Variants of a minibinder against lipoate--protein ligase

The target is lipoate--protein ligase from the TACK group.

Target sequence: MIGSVDVVQSGSALYKAKKGLIKIKLEVDEGRIKDLRIEGDFFFYPEDRLWDLEKNLVGCKVEVEELTQRIAEFYKSNDISSPGVKPEDFAKAIILAAKSVAV

Starting binder sequence: GPEEYLIIIPVTNEDGDVTFKFFRINPNAPDALEKLRELVASIPLENIKALRSFRIYAPGASKEVEVPAGTTEDEVFDLLLAAIEELKAQQ

Predicted complex (target, then binder):
Amino acid sequence: MIGSVDVVQSGSALYKAKKGLIKIKLEVDEGRIKDLRIEGDFFFYPEDRLWDLEKNLVGCKVEVEELTQRIAEFYKSNDISSPGVKPEDFAKAIILAAKSVAV
Amino acid sequence: GPEEYLIIIPVTNEDGDVTFKFFRINPNAPDALEKLRELVASIPLENIKALRSFRIYAPGASKEVEVPAGTTEDEVFDLLLAAIEELKAQQ
């Protein structure tokens, strides 16, 4: 029991949106996103903006409301279209990945 | 990270809707070829009824790969690998 150490936490998740499958790989440091990778099968346009979304969320708290708001603002600023996939879906996928942290 | 490329593959699902497969690859990782094989095996090539444009984004560059209907899995692998190697040469 003695000798437990904090580690940078890595997690992953598959999340089914209405019209898509979102795959998240996540690293969390002190409750904030350190690194985020988004893969999957979904419509997201402009499609190369997915890189920018990942970068935009680094440093964000792993909380569904903050993530949803930040992603929604990203959508507006970048004119994102993703029928069947909402900002809330990405936020929930990230939370799911955070809960799946393997030690 | 900055060493990864983003591969974007348009696919048509059974309902006829166009969607995308988003895949990340580190082209310099020792398992890059294995991961590329896994990606290609996951593409429903039988559902490609017309020419499709696959796209690969590297830092500061991109490449479009045209994939006609009837292109085999091995041919798609070779096309994507060639595009990745061209992008690496530009880095």
């Amino acid at each position: 029991m003695i000798g437990s150490v904090d580690v940078v936490q890595s997690g992953s998740a598959l999340y089914k949106a209405k019209k898509g499958l979102i795959k998240i790989k996540l690293e969390v440091d002190e409750g904030r996103i350190k690194d985020l990778r988004i893969e999957g099968d979904f419509f997201f346009y402009p499609e190369d903006r997915l890189w920018d979304l990942e970068k935009n969320l680094v440093g964000c708290k792993v909380e569904v409301e903050e993530l949803t708001q930040r992603i929604a603002e990203f959508y507006k600023s970048n004119d994102i279209s993703s029928p069947g996939v909402k900002p809330e879906d990405f936020a929930k996928a990230i939370i799911l990945a955070a809960k799946s942290v393997a030690v | 990270g900055p060493e990864e490329y983003l591969i974007i593959i348009p696919v048509t699902n059974e309902d006829g809707d166009v969607t995308f497969k988003f895949f990340r690859i580190n082209p310099n990782a020792p398992d890059a070829l294995e991961k590329l094989r896994e990606l290609v095996a996951s593409i429903p090539l039988e559902n490609i009824k017309a020419l499709r444009s696959f796209r690969i984004y590297a830092p500061g560059a991109s490449k479009e790969v045209e994939v006609p209907a009837g292109t085999t899995e091995d041919e798609v692998f070779d096309l994507l690998l060639a595009a990745i190697e061209e992008l690496k040469a530009q880095q």

All structures, and all gains or losses in binding, are computed rather than measured.

Problem 1. Binder Ile8, in strand 1, rests against target Glu47. Does the Ile8His variant show enhanced predicted affinity over the start? Solution. No, greatly diminished. No reliable pose emerges; perhaps a polar ring fits poorly here.

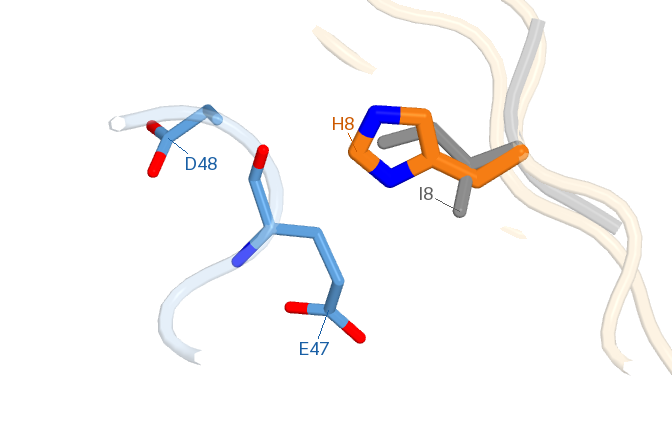
Ile8His near target Glu47 and Asp48, with the old side chain gray, the new one orange and target residues blue. Only one of the repeated predictions is pictured each time, with dashes for its possible hydrogen bonds; the text follows the consensus of the predictions, so the two can differ.

Problem 2. Binder Asn13, in strand 1, has no lasting target contact. Is Asn13Asp an upgrade? Solution. Yes, a large predicted upgrade, and it is carried forward. Binder Asp13 and Asp15 both gain salt bridges to target Lys19, suggesting that this loop lysine rewards nearby negative charge.

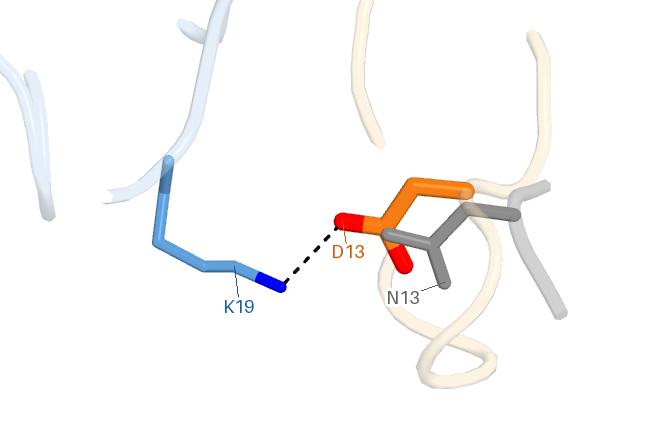
Asn13Asp beside target Lys19.

Problem 3. The binder's loop residue Asp15 pairs with target Lys19, while its strand residues Tyr5 and Phe23 graze target Trp51 and Glu39, respectively. After Tyr5Gln, Asp15Leu and Phe23Tyr, does it bind more or less avidly? Solution. Less avidly, the prediction says. The glancing contacts persist, but Leu15 cannot form the salt bridge, a plausible cause that is not tested alone.

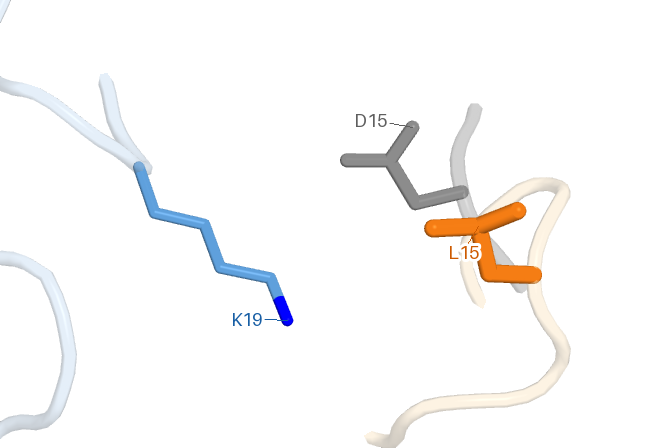
Asp15Leu beside target Lys19.

Problem 4. Binder Phe22, in strand 2, nestles among target Glu39, Phe42, Phe44, Glu47 and Leu50. Binder Ile8 meets target Glu47, and binder Tyr57, in strand 3, meets target Asp48 and Trp51. Assess whether Ile8Asn, Phe22Arg and Tyr57Asn damage binding. Solution. They do; predicted binding suffers badly. The binder has no dependable placement, probably because so much nonpolar surface disappears at once.

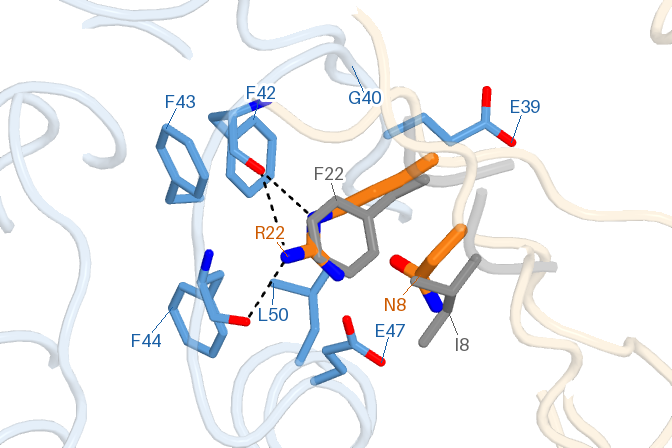
Phe22Arg and Ile8Asn near target Phe42, Phe44, Glu47 and Leu50.

Problem 5. Binder Phe23 only brushes target Glu39. Does Phe23Ala undermine the best design so far? Solution. No, it keeps pace in predicted binding, though it is not adopted. Alanine brushes the same residue, so the ring seems dispensable.

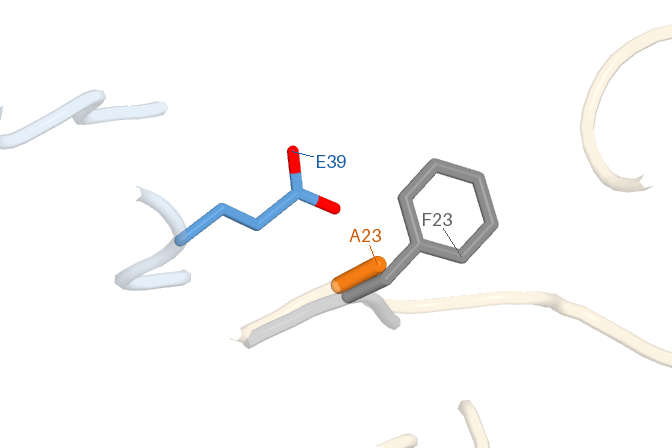
Phe23Ala beside target Glu39.

Problem 6. Binder Thr19, in strand 2, hydrogen-bonds to the backbone of target Phe42 and Phe43. Does Thr19Val enhance predicted affinity? Solution. No, it is sharply diminished. Valine touches target Phe42, and binder Arg55 gains a salt bridge to target Glu47, but these apparently cannot repay the loss of threonine's hydroxyl.

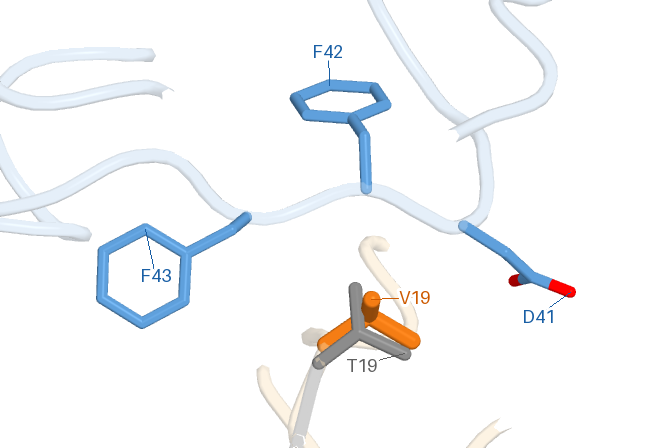
Thr19Val near target Asp41, Phe42 and Phe43.

Problem 7. In the binder, loop residue Glu4 forms a salt bridge with target Arg37, Thr19 bonds to the target backbone, and Val40 in helix 1 makes no stable contact. Is combining Glu4Leu, Thr19Leu and Val40Ala an upgrade? Solution. No, a predicted downgrade. Leu4 lies against target Arg37 and Leu19 against target Phe42. Either trade of polar bonding for packing could be responsible.

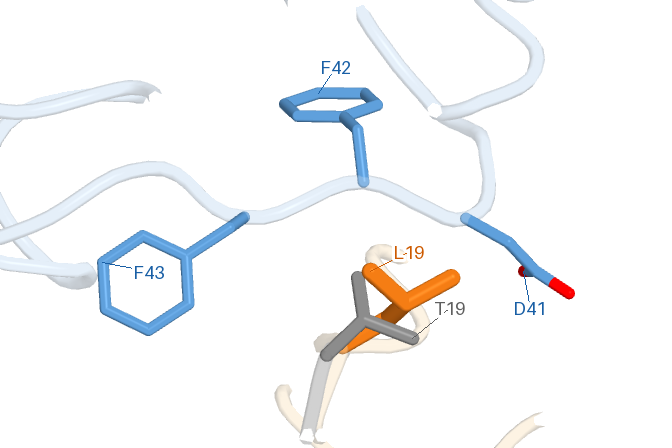
Thr19Leu near target Asp41, Phe42 and Phe43.

Problem 8. Binder Phe20, in strand 2, pairs backbones with target Phe42 and leans on target Phe43. After Phe20Val, is binding more or less avid? Solution. Far less avid, as modelled. Valine keeps both contacts, but despite new polar bonds elsewhere, binder Thr19 loses its hydrogen bonds and binder Phe22 leaves target Glu39. The smaller side chain may let the strand shift.

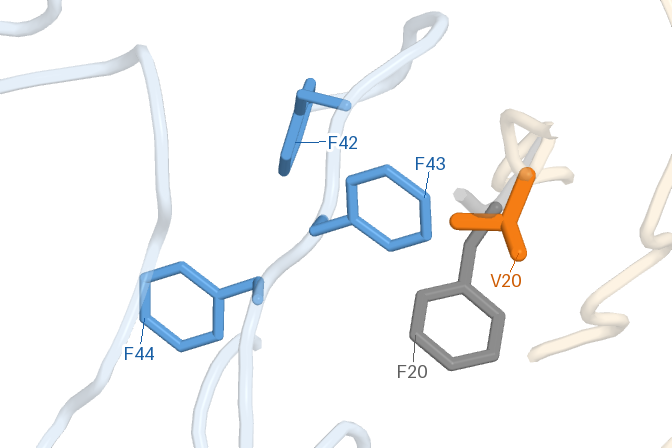
Phe20Val near target Phe42, Phe43 and Phe44.

Problem 9. Binder Ile8, Phe20 and Phe22 cover a target patch that includes Phe42, Phe43, Phe44 and Glu47. Assess whether Ile8Val, Phe20Trp and Phe22Asn damage binding. Solution. They do; computed binding suffers greatly. Val8 and Trp20 retain their partners, while Asn22 adds bonds to the target backbone but loses target Glu39, Phe44 and Glu47. Binder Asp15 and Thr19 also lose their polar links. Removing the ring at 22 is a likely, unisolated cause.

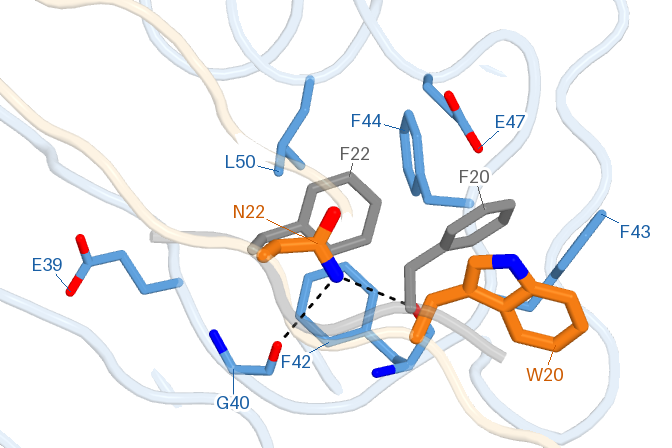
Phe22Asn and Phe20Trp near target Gly40, Phe42, Phe43 and Leu50.

Problem 10. Binder Tyr5 grazes target Trp51, and binder Leu6 presses against it. Binder Arg24, in strand 2, touches target Arg37, bonds through its backbone to target Glu39 and pairs with target Glu54. Do Tyr5Arg, Leu6Val and Arg24Pro undermine the best design so far? Solution. Yes, severely, by prediction. No trustworthy complex forms. Proline lacks an amide hydrogen and may disrupt strand pairing, though the other replacements could contribute.

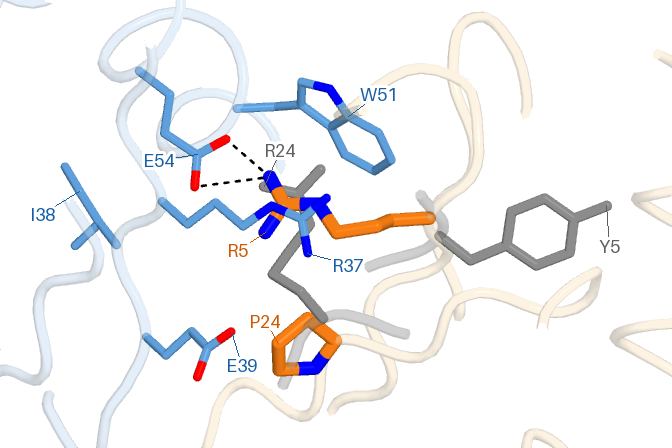
Arg24Pro and Tyr5Arg near target Arg37, Glu39, Trp51 and Glu54.

Problem 11. Binder Ile8 contacts target Glu47, while binder Tyr5 and Phe23 skim the target. Do Tyr5Ile, Ile8Ala and Phe23Asn enhance predicted affinity? Solution. No, it is much diminished. All three contacts survive, leaving the drop unexplained. Alanine and asparagine may support the strands poorly.

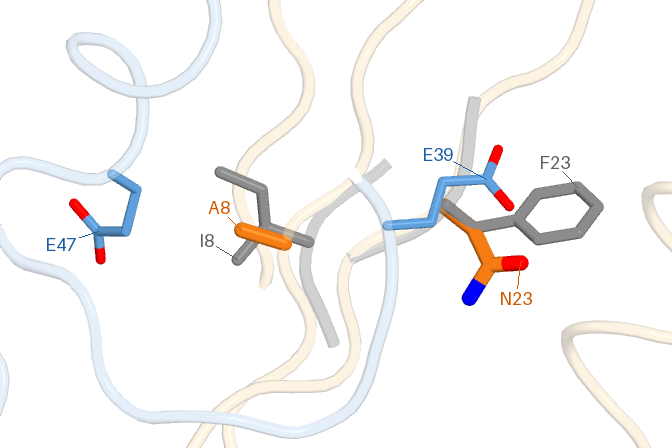
Ile8Ala and Phe23Asn near target Glu39 and Glu47.

Problem 12. Binder Ile8 sits against Glu47 of a target helix. Is Ile8Val alone an upgrade? Solution. Yes, a predicted upgrade, and it is kept. Valine holds the contact, while that glutamate gains a salt bridge from binder Arg55 and a hydrogen bond from binder Tyr57. Trimming one carbon may make room for them while preserving the branched shape that suits strands.

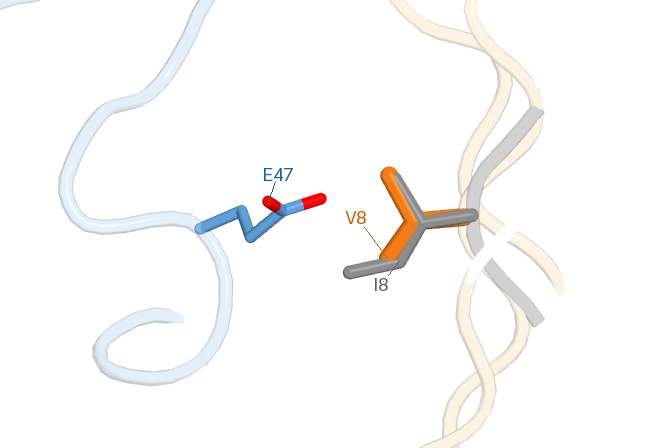
Ile8Val beside target Glu47.

Problem 13. In the binder, Val11 in strand 1 lacks a consistent partner, Thr19 bonds to the target backbone, and Phe23 grazes target Glu39. After Val11Ile, Thr19Ile and Phe23Ala, is binding more or less avid? Solution. More avid, as computed, and all three are kept. Both isoleucines reach target Asp41, Ile19 also covers target Phe42 and Phe43, and binder Asp17 meets target Lys19. This broader packing may repay the lost hydrogen bonds where valine and leucine did not, though no single replacement can be credited.

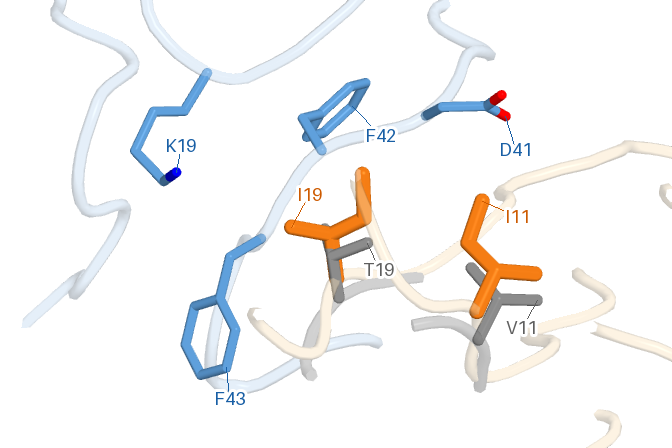
Thr19Ile and Val11Ile near target Lys19, Asp41, Phe42 and Phe43.

Problem 14. Binder Ile19 spans target Asp41, Phe42 and Phe43. Assess whether Ile19Tyr damages binding. Solution. It does; modelled binding suffers heavily. Tyrosine misses target Phe43, and binder Asp15 and Asp17 lose contacts with target Lys19. The ring is probably too bulky.

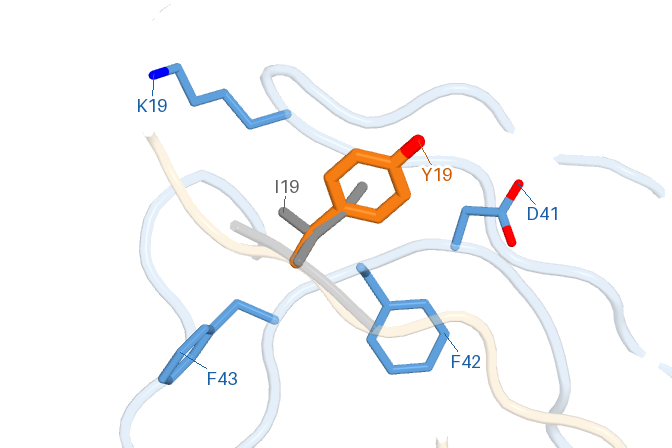
Ile19Tyr near target Lys19, Asp41, Phe42 and Phe43.

Problem 15. Binder Ala58, in strand 3, scarcely reaches target Trp51. Does Ala58Leu undermine the best design so far? Solution. No, predicted binding keeps pace, and alanine stays. Leucine remains peripheral. Binder Pro59 gains contact with target Trp51 as binder Phe22 loses target Glu39, perhaps an even trade.

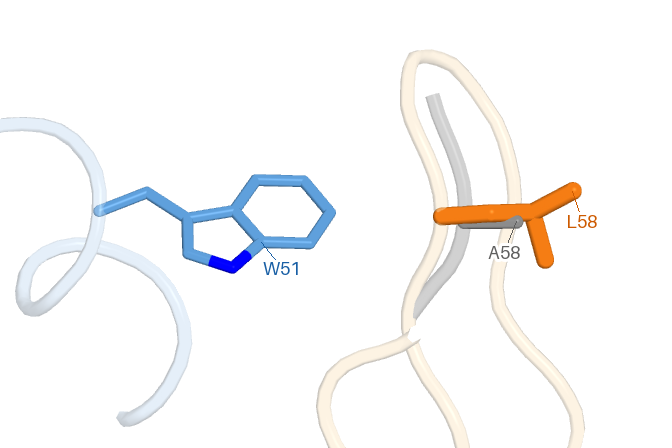
Ala58Leu beside target Trp51.

Problem 16. With binder Ala58 still skimming target Trp51, does Ala58Ile enhance predicted affinity? Solution. No, it is comparable, and the variant is set aside. Contacts shift as they do with leucine, suggesting that bulk here offers little.

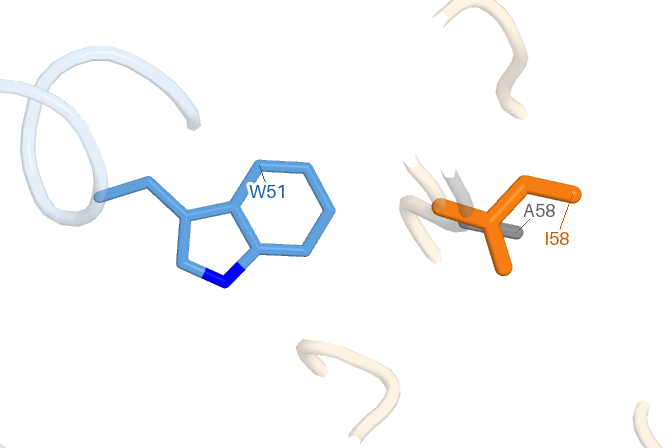
Ala58Ile beside target Trp51.

Problem 17. Binder Ala50, in helix 2, has no regular target partner. Is Ala50Ile an upgrade? Solution. No, more of a predicted sidegrade, and it is not kept. Binder Phe20 and Phe22 shed some packing, but isoleucine itself appears too distant to matter.

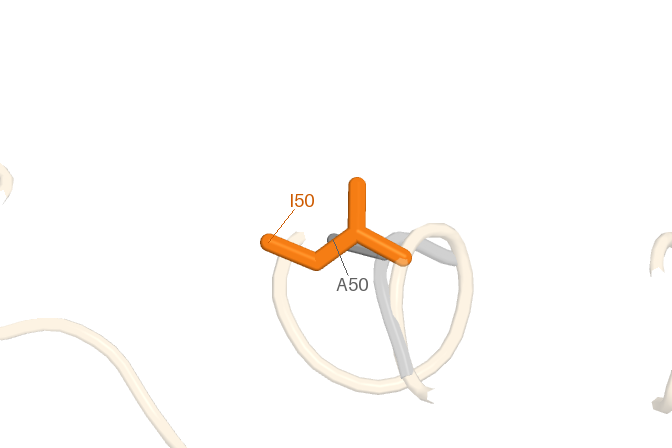
Ala50Ile, with no target residue near enough to draw.

Problem 18. Binder Arg24 lies along target Arg37, Ile38 and Glu39 and forms a salt bridge with target Glu54. After Arg24His, is binding more or less avid? Solution. Apparently neither; predicted binding looks unchanged, so arginine stays. Histidine keeps the strand contacts and hydrogen-bonds to target Glu54. Less repulsion from target Arg37 may offset the lost salt bridge.

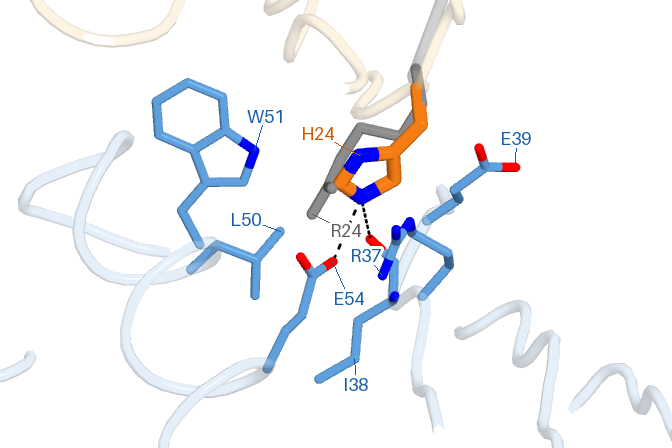
Arg24His near target Arg37, Ile38, Glu39 and Glu54.

The best design overall carries Ile8Val, Val11Ile, Asn13Asp, Thr19Ile and Phe23Ala, and is predicted to bind far better than the start.

Final sequence: GPEEYLIVIPITDEDGDVIFKFARINPNAPDALEKLRELVASIPLENIKALRSFRIYAPGASKEVEVPAGTTEDEVFDLLLAAIEELKAQQ

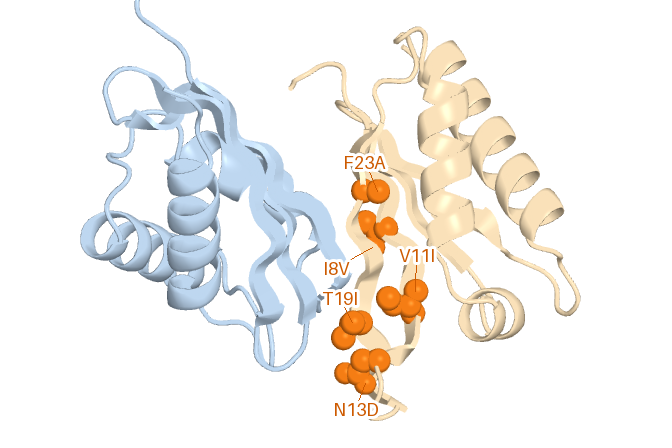
The final complex, with the target pale blue, the binder pale orange and side chains that differ from the start as orange spheres.

The predictions favor a binder whose strand 2 pairs with the target backbone from Ile38 to Phe42, setting aromatic rings at binder positions 20 and 22 against target Phe42, Phe43, Phe44 and Leu50. They favor acidic residues at binder positions 13 and 15 for target Lys19, and valine at binder position 8, with binder Arg55 and Tyr57 engaging target Glu47. Binder position 19 suits either a hydrogen-bonding threonine or an isoleucine accompanied by Ile11. Position 24 accepts arginine or histidine, while 23, 50 and 58 tolerate the single replacements tried. The predictions argue against histidine at 8, valine or tyrosine at 19 and valine at 20, and, on the evidence of combined replacements only, against polar residues at 22, proline at 24 and removing the charge at 4 or 15.